# Substitutions in a minibinder against a DUF1896 family protein

The target is a DUF1896 family protein from an unclassified Flavobacterium, possibly a single domain of it.

Target sequence: MNNNELSYYRLALLSFLKDNHPDLFSDGDFVSERVELAIATYADCRKDGFDHSQAEALANTNLFNGLQFSKYNTLKKIIWEEFEQEIDNDILTTDLLPQCDEIFSQYELTDEFSYTAEFDQLYKELTGSVLIWMENEF

Starting binder: MRRRRDRDDDARSDSRYIARRAERYIEAAMALLPRKHRRSSGSSDDDLADILRRLESFRKLFRTVPADGAEPVLRAFFRFVRRVLR

Predicted starting complex, target first:
Amino acid sequence: MNNNELSYYRLALLSFLKDNHPDLFSDGDFVSERVELAIATYADCRKDGFDHSQAEALANTNLFNGLQFSKYNTLKKIIWEEFEQEIDNDILTTDLLPQCDEIFSQYELTDEFSYTAEFDQLYKELTGSVLIWMENEF
Amino acid sequence: MRRRRDRDDDARSDSRYIARRAERYIEAAMALLPRKHRRSSGSSDDDLADILRRLESFRKLFRTVPADGAEPVLRAFFRFVRRVLR
Repeated sequence: MNNNELSYYRLALLSFLKDNHPDLFSDGDFVSERVELAIATYADCRKDGFDHSQAEALANTNLFNGLQFSKYNTLKKIIWEEFEQEIDNDILTTDLLPQCDEIFSQYELTDEFSYTAEFDQLYKELTGSVLIWMENEF
Repeated sequence: MRRRRDRDDDARSDSRYIARRAERYIEAAMALLPRKHRRSSGSSDDDLADILRRLESFRKLFRTVPADGAEPVLRAFFRFVRRVLR
């Protein structure tokens, strides 16, 4: 693995985290651990005789594993859909996200979580949390 | 002459729209309530029943209040849920 491939995985992960997990975007240890995992996965696959395309596919799978459910985007969606807040939704979502941490902690937020029945319950509870913490004019 | 076009644009502020939105907020409060009640030390089943009764009263009020009275009811609802669920 050369330095260009190291930069590739790091940039791909950072771009994804910026949009989907802003808290992890700033976590340098997490980012480095995932990039190292992806690089090790690629190298092991190549040693085992897999081609570049196969090795890269598995490396990308390990790079993003467990990150498909975005707390940030879920809360941002609720603020848009239930409260119709257009003014700087990103700042409001960022400010409210810590108030929702306990609610999120009650669920196993797997890569498939958005397709589960538990997502509907989480959605209602998050809507309730926004009710409590957002000042709202009607 | 064209009719006042604000009727369709005002659907979100109409009494019917406010009532439907309020239903979703009441459901959200009810979904959060068992979690908050379980965490509150000293809470009793009577306290939970009282809160549920008040939420049902708000639900009935939202279904009957005219459009020009809906805002004070919504403000009272938000004040109540923030007091009991914070």

All structures and outcomes here are computed predictions, not laboratory measurements.

## Candidate 1

What would you expect Y17F/A28I to do to the starting binder's affinity?

Result: Probably weaken it greatly, with no reliable pose. In the binder's first helix, Y17 hydrogen-bonds to target E84 and A28 rests against target T127. Phenylalanine lacks the hydroxyl, and isoleucine may crowd the helix contact. The starting design remains the parent sequence, the best so far.

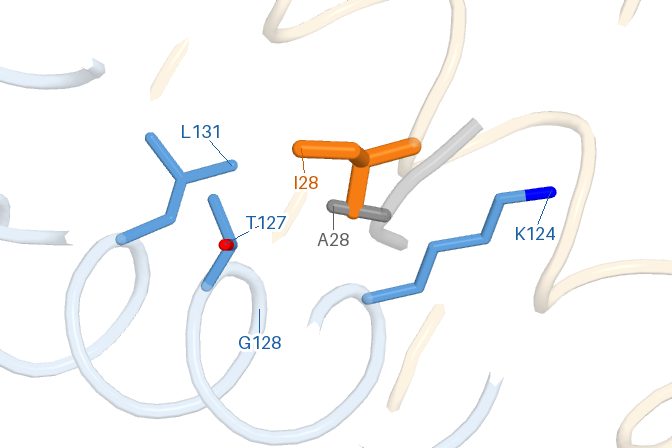
A28I near target K124, T127, G128 and L131, with the old side chain gray, the new one orange and target residues blue. The close-ups each come from a single predicted structure, whose polar contacts are dashed; a bond that most other predictions lack is treated as absent in the text.

## Candidate 2

Does R39Y/L74V/R86P belong under stronger binder, weaker binder or no change?

Result: Much weaker, by prediction, and not kept. R39 forms a salt bridge with target E102, third-helix L74 meets target F138, and terminal R86 lies against target I132. No dependable pose emerges, perhaps because tyrosine cannot pair charges and the other replacements have less reach.

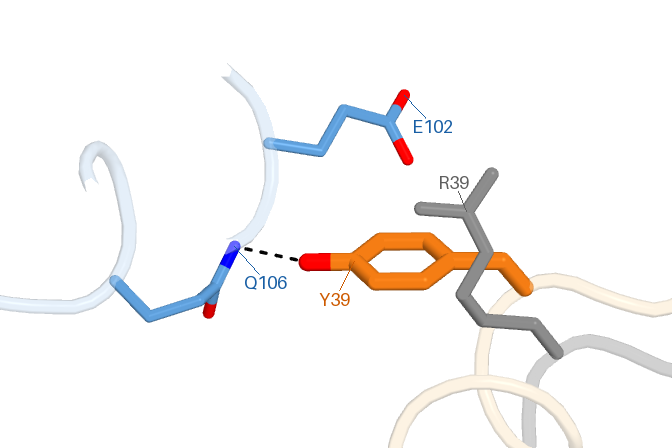
R39Y beside target E102 and Q106.

## Candidate 3

You need a binder at least as good as the parent sequence. Does R12W/V81Q/R86Y clear that bar?

Result: No, its predicted binding falls far short, and its placement is uncertain. R12 contacts target E84, while V81 and R86 flank target I132. Polar glutamine may suit that hydrophobic neighbor poorly, and losing arginines could reduce attraction to this acidic target.

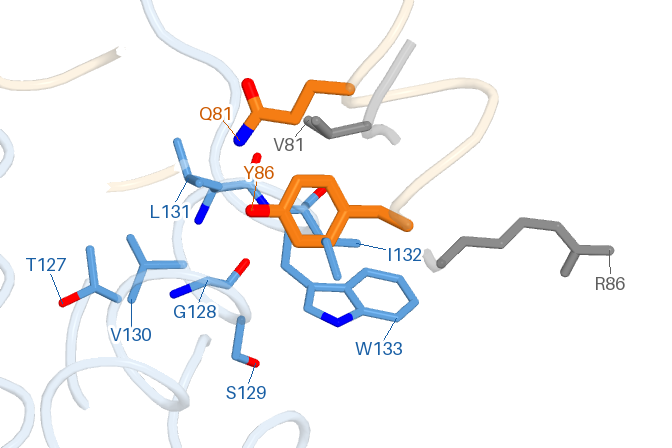
R86Y/V81Q, overlaid on the parent sequence's pose, near target L131, I132 and W133.

## Candidate 4

How might R21K/E23D/A28G/S43I affect binding, if at all?

Result: Probably strengthen it, making this the parent sequence. K21 still leans on target E82 but, in this model, lacks arginine's salt bridge there and its hydrogen bond to the target's E81 backbone. Positions 23 and 43 make no lasting contact.

G28 leaves target T127 and only grazes target K124 and G128, while binder A31 gains target E125. Glycine may let the helices sit closer, but nothing isolates its effect, and the contacts do not clearly explain the gain.

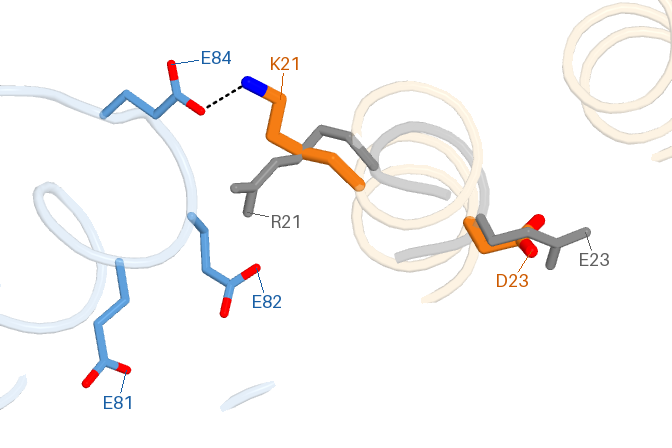
R21K/E23D with target E81, E82 and E84.

## Candidate 5

Where does Y17F/A31E/F78L/R82V go: stronger, weaker or unchanged?

Result: Far weaker in the model, which cannot place it reliably; it is discarded. Besides removing Y17's hydroxyl, it puts an acid beside target E125 and shrinks F78, which covers target L131 and F138. Valine also cannot reproduce R82's salt bridge to target E137 or its hydrogen bonds to the target backbone at L131, I132 and M134. Any of these could contribute.

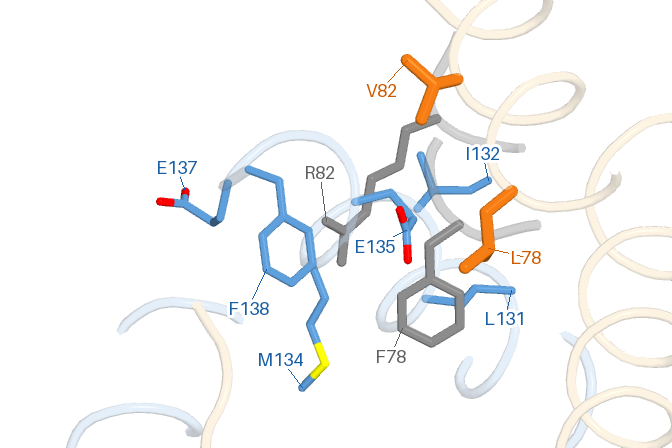
R82V/F78L near target L131, I132, M134, E137 and F138.

## Candidate 6

Is A31K/L85I/R86F at least as good as the parent sequence?

Result: No, it is predicted to fall well short, without a credible pose. A31 fits against target K124 and E125, where lysine may be too long. L85 touches target I132, and isoleucine changes that fit. R86 hydrogen-bonds to the same residue's backbone, which a phenylalanine side chain cannot do.

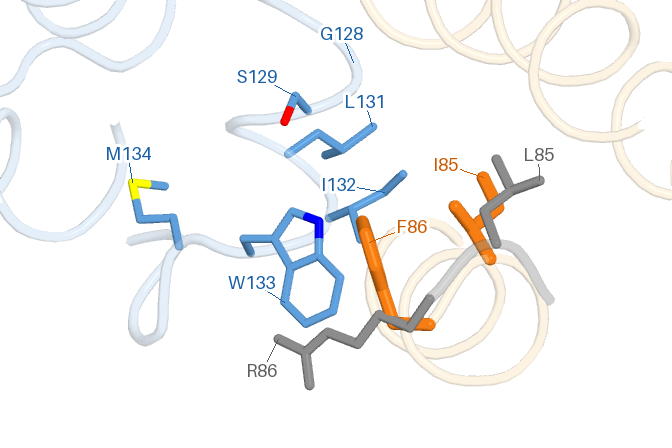
R86F/L85I, overlaid on the parent sequence's pose, near target L131, I132 and W133.

## Candidate 7

What should Y17N/Y25Q/R82V/R86K do to binding strength?

Result: Probably weaken it, so it is dropped. The pose shifts and N17 loses target E84. Q25 preserves tyrosine's hydrogen bond to the target's E82 backbone and its contacts with target F83 and L131, adding T127. V82 and K86 give up the arginines' backbone hydrogen bonds and lie near target N136 instead. Lost anchoring at both ends of the binder's contact surface plausibly explains the decline.

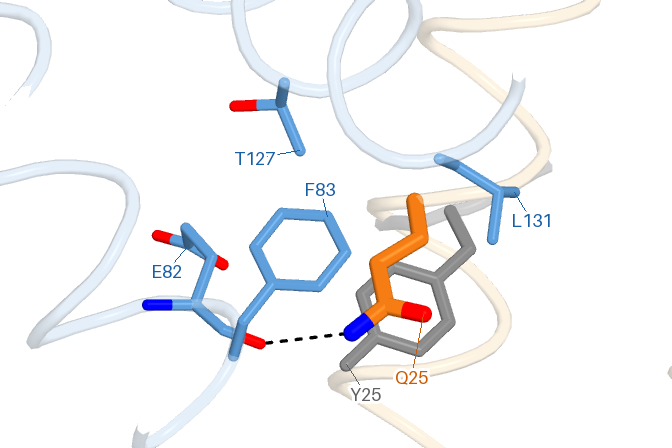
Y25Q among target E82, F83, T127 and L131.

## Candidate 8

Sort P34E/R35S/H37R: stronger binder, weaker binder or no change?

Result: A stronger predicted binder, and the new parent sequence. Position 35 trades target I103 for E125, while positions 34 and 37 stay out of steady contact. Binder R38 gains a salt bridge to target E125, and binder L32 regains target I132. Serine may make room for R38, and removing proline may steady the first helix; their effects cannot be separated.

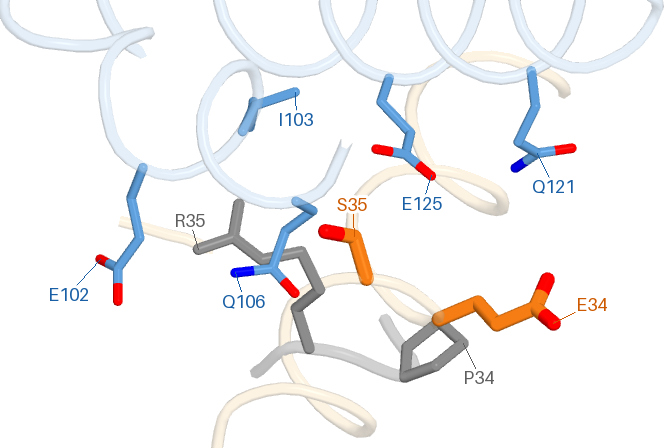
R35S/P34E near target E102, I103, Q106 and E125.

## Candidate 9

Does E34I/R39L/R86Y match or beat the parent sequence?

Result: No, modelled binding is far poorer, with no trustworthy pose. E34 has no stable target partner, so the arginines are likelier explanations. Leucine cannot replace R39's salt bridge to target E102, and tyrosine may not reproduce R86's fit against target I132 and W133.

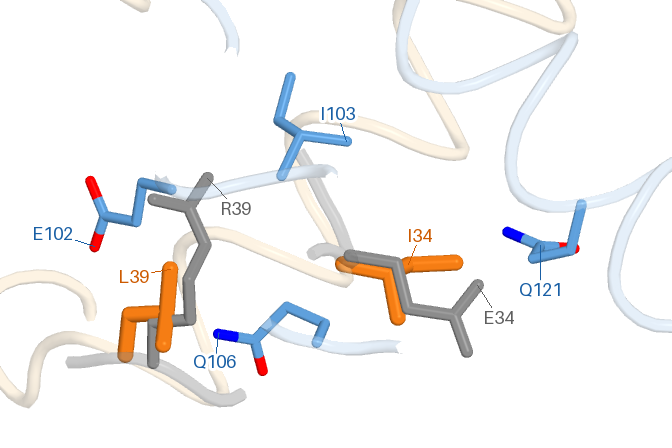
R39L/E34I near target E102, I103 and Q106.

## Candidate 10

What effect on binding would you expect from Y25H/F78L?

Result: Probably a large weakening; neither substitution is kept. H25 retains the hydrogen bond to the target's E82 backbone, and both new residues still touch target L131. Both lose target F138, however, and the pose shifts. The larger aromatic rings appear to fill this hydrophobic patch better.

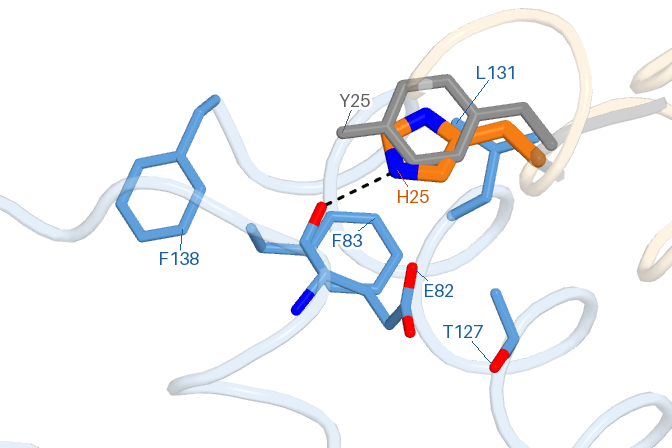
Y25H with target E82, F83, L131 and F138.

## Candidate 11

Which bin suits S35T/R39E: stronger, weaker or unchanged?

Result: Much weaker by prediction, with no settled pose, so it is set aside. Threonine adds a branch where S35 meets target E125. Glutamate reverses the charge facing target E102, probably turning R39's attraction into repulsion.

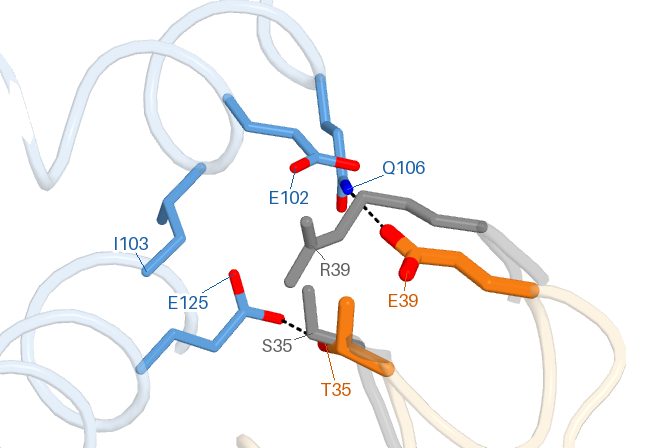
R39E/S35T near target E102, Q106 and E125.

## Candidate 12

With the parent sequence as the bar, does Y17K/R86I clear it?

Result: No, it misses widely in the prediction and finds no reliable placement. Lysine could in principle pair with target E84, but lacks the ring that Y17 lays against it. Isoleucine's side chain cannot replace R86's hydrogen bond to the target's I132 backbone.

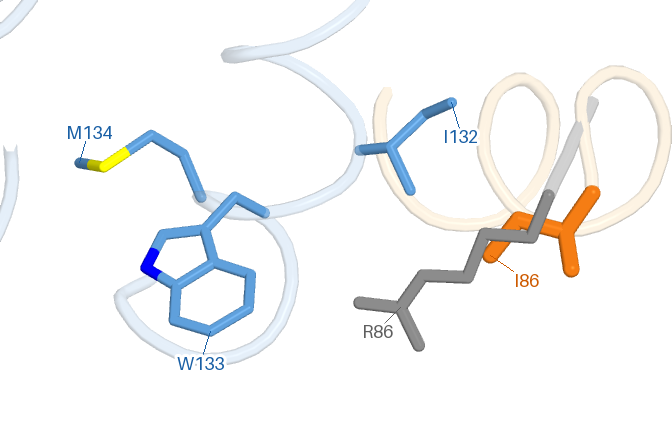
R86I beside target I132, W133 and M134.

## Candidate 13

How would you expect K21P/A29L/L74F/R75K to change affinity?

Result: Probably lower it, leaving the parent sequence in place. L29 gains fuller contact with target G128, L131 and I132, but the pose shifts. P21 loses the bonds to target E81 and E82 that K21 makes in the current model, and may distort the helix. K75 loses arginine's salt bridge to target E137; position 74 has no steady contact either way. The added packing apparently cannot offset these losses.

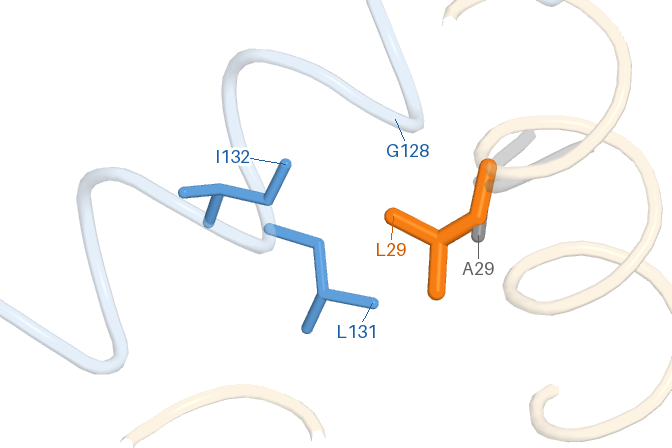
A29L against target G128, L131 and I132.

## Candidate 14

Classify L74F/R75Q/R86F as stronger, weaker or unchanged.

Result: Far weaker as modelled, with no convincing pose, and not adopted. L74 has no steady target contact here. Glutamine removes the charge pairing R75 with target E137, and phenylalanine removes R86's ability to donate side-chain hydrogen bonds near target I132. Those polar losses are the likelier causes.

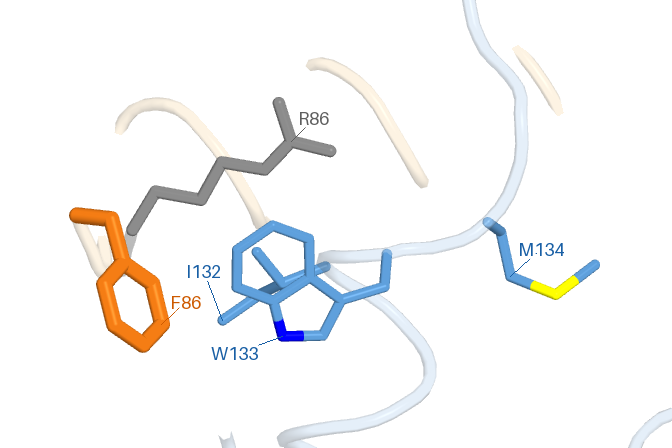
R86F near target I132, W133 and M134.

## Candidate 15

Would S35D/R39S give you a binder no worse than the parent sequence?

Result: No, it is expected to bind far less well, and its pose is unresolved. Aspartate sets a negative charge beside target E125, while serine forfeits the salt bridge to target E102. Both probably suit this acidic patch poorly.

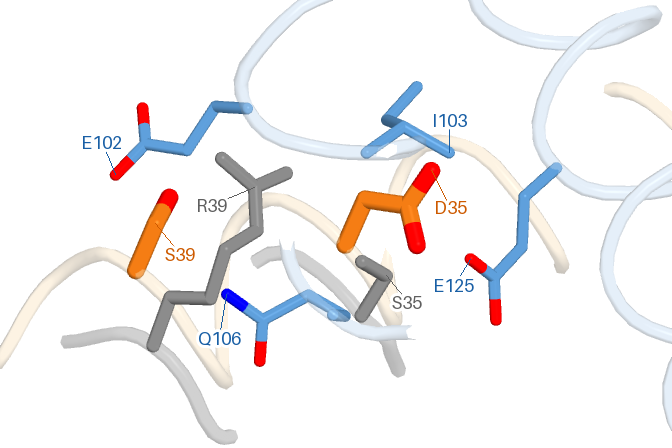
R39S/S35D, overlaid on the parent sequence's pose, near target E102, Q106 and E125.

## Candidate 16

What, if anything, should E27D/V81A do to binding?

Result: Probably strengthen it, and both substitutions are kept. D27 only brushes target K124, as E27 does. V81 rests on target I132, whereas A81 just skims it and target L131. Smaller side chains may ease the fit, but the contacts offer no clear explanation.

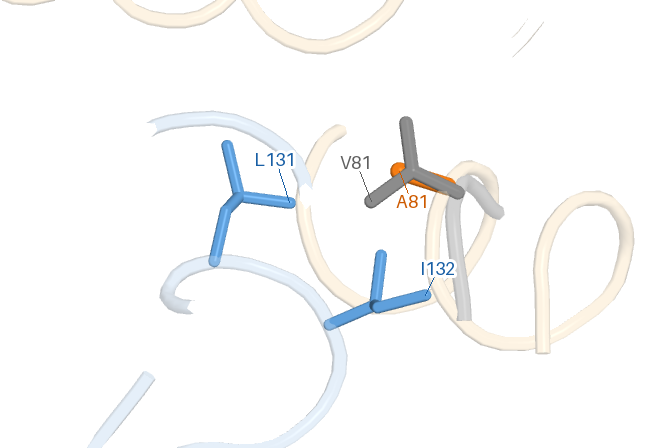
V81A beside target L131 and I132.

## What this target wants

The best design is candidate 16, carrying R21K/E23D/E27D/A28G/P34E/R35S/H37R/S43I/V81A. It is predicted to bind far better than the starting design, with a confidently modelled interface.

Final binder: MRRRRDRDDDARSDSRYIARKADRYIDGAMALLESKRRRSSGISDDDLADILRRLESFRKLFRTVPADGAEPVLRAFFRFARRVLR

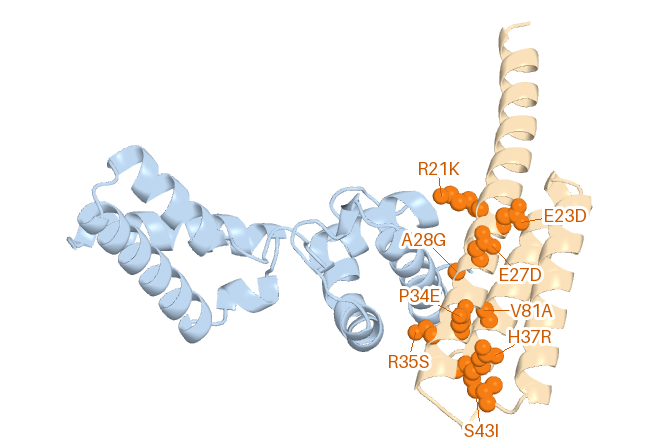
The whole final complex, with the target pale blue, the binder pale orange and side chains differing from the start as orange spheres.

The predictions favor a hydrophobic center. Binder Y25, F77 and F78 cover target L131, with Y25 also meeting target F83 and F78 meeting target F138. Binder L32 and L85 press on target I132. Small residues at binder positions 28, 31, 35 and 81 accompany the best results.

Around that center, they favor positive side chains facing acids: binder K21 and R24 at target E82, R38 at target E125, and R39 at target E102. Binder Y17 offers a ring and hydroxyl to target E84, while binder R82 and R86 hydrogen-bond to the target backbone around L131 to M134.

The predictions argue against replacing binder Y17, R39, R82 or R86, shrinking its central aromatics, putting proline at position 21, or placing acids opposite target E102 and E125. Every candidate combines substitutions, so these preferences are inferences from patterns rather than isolated effects.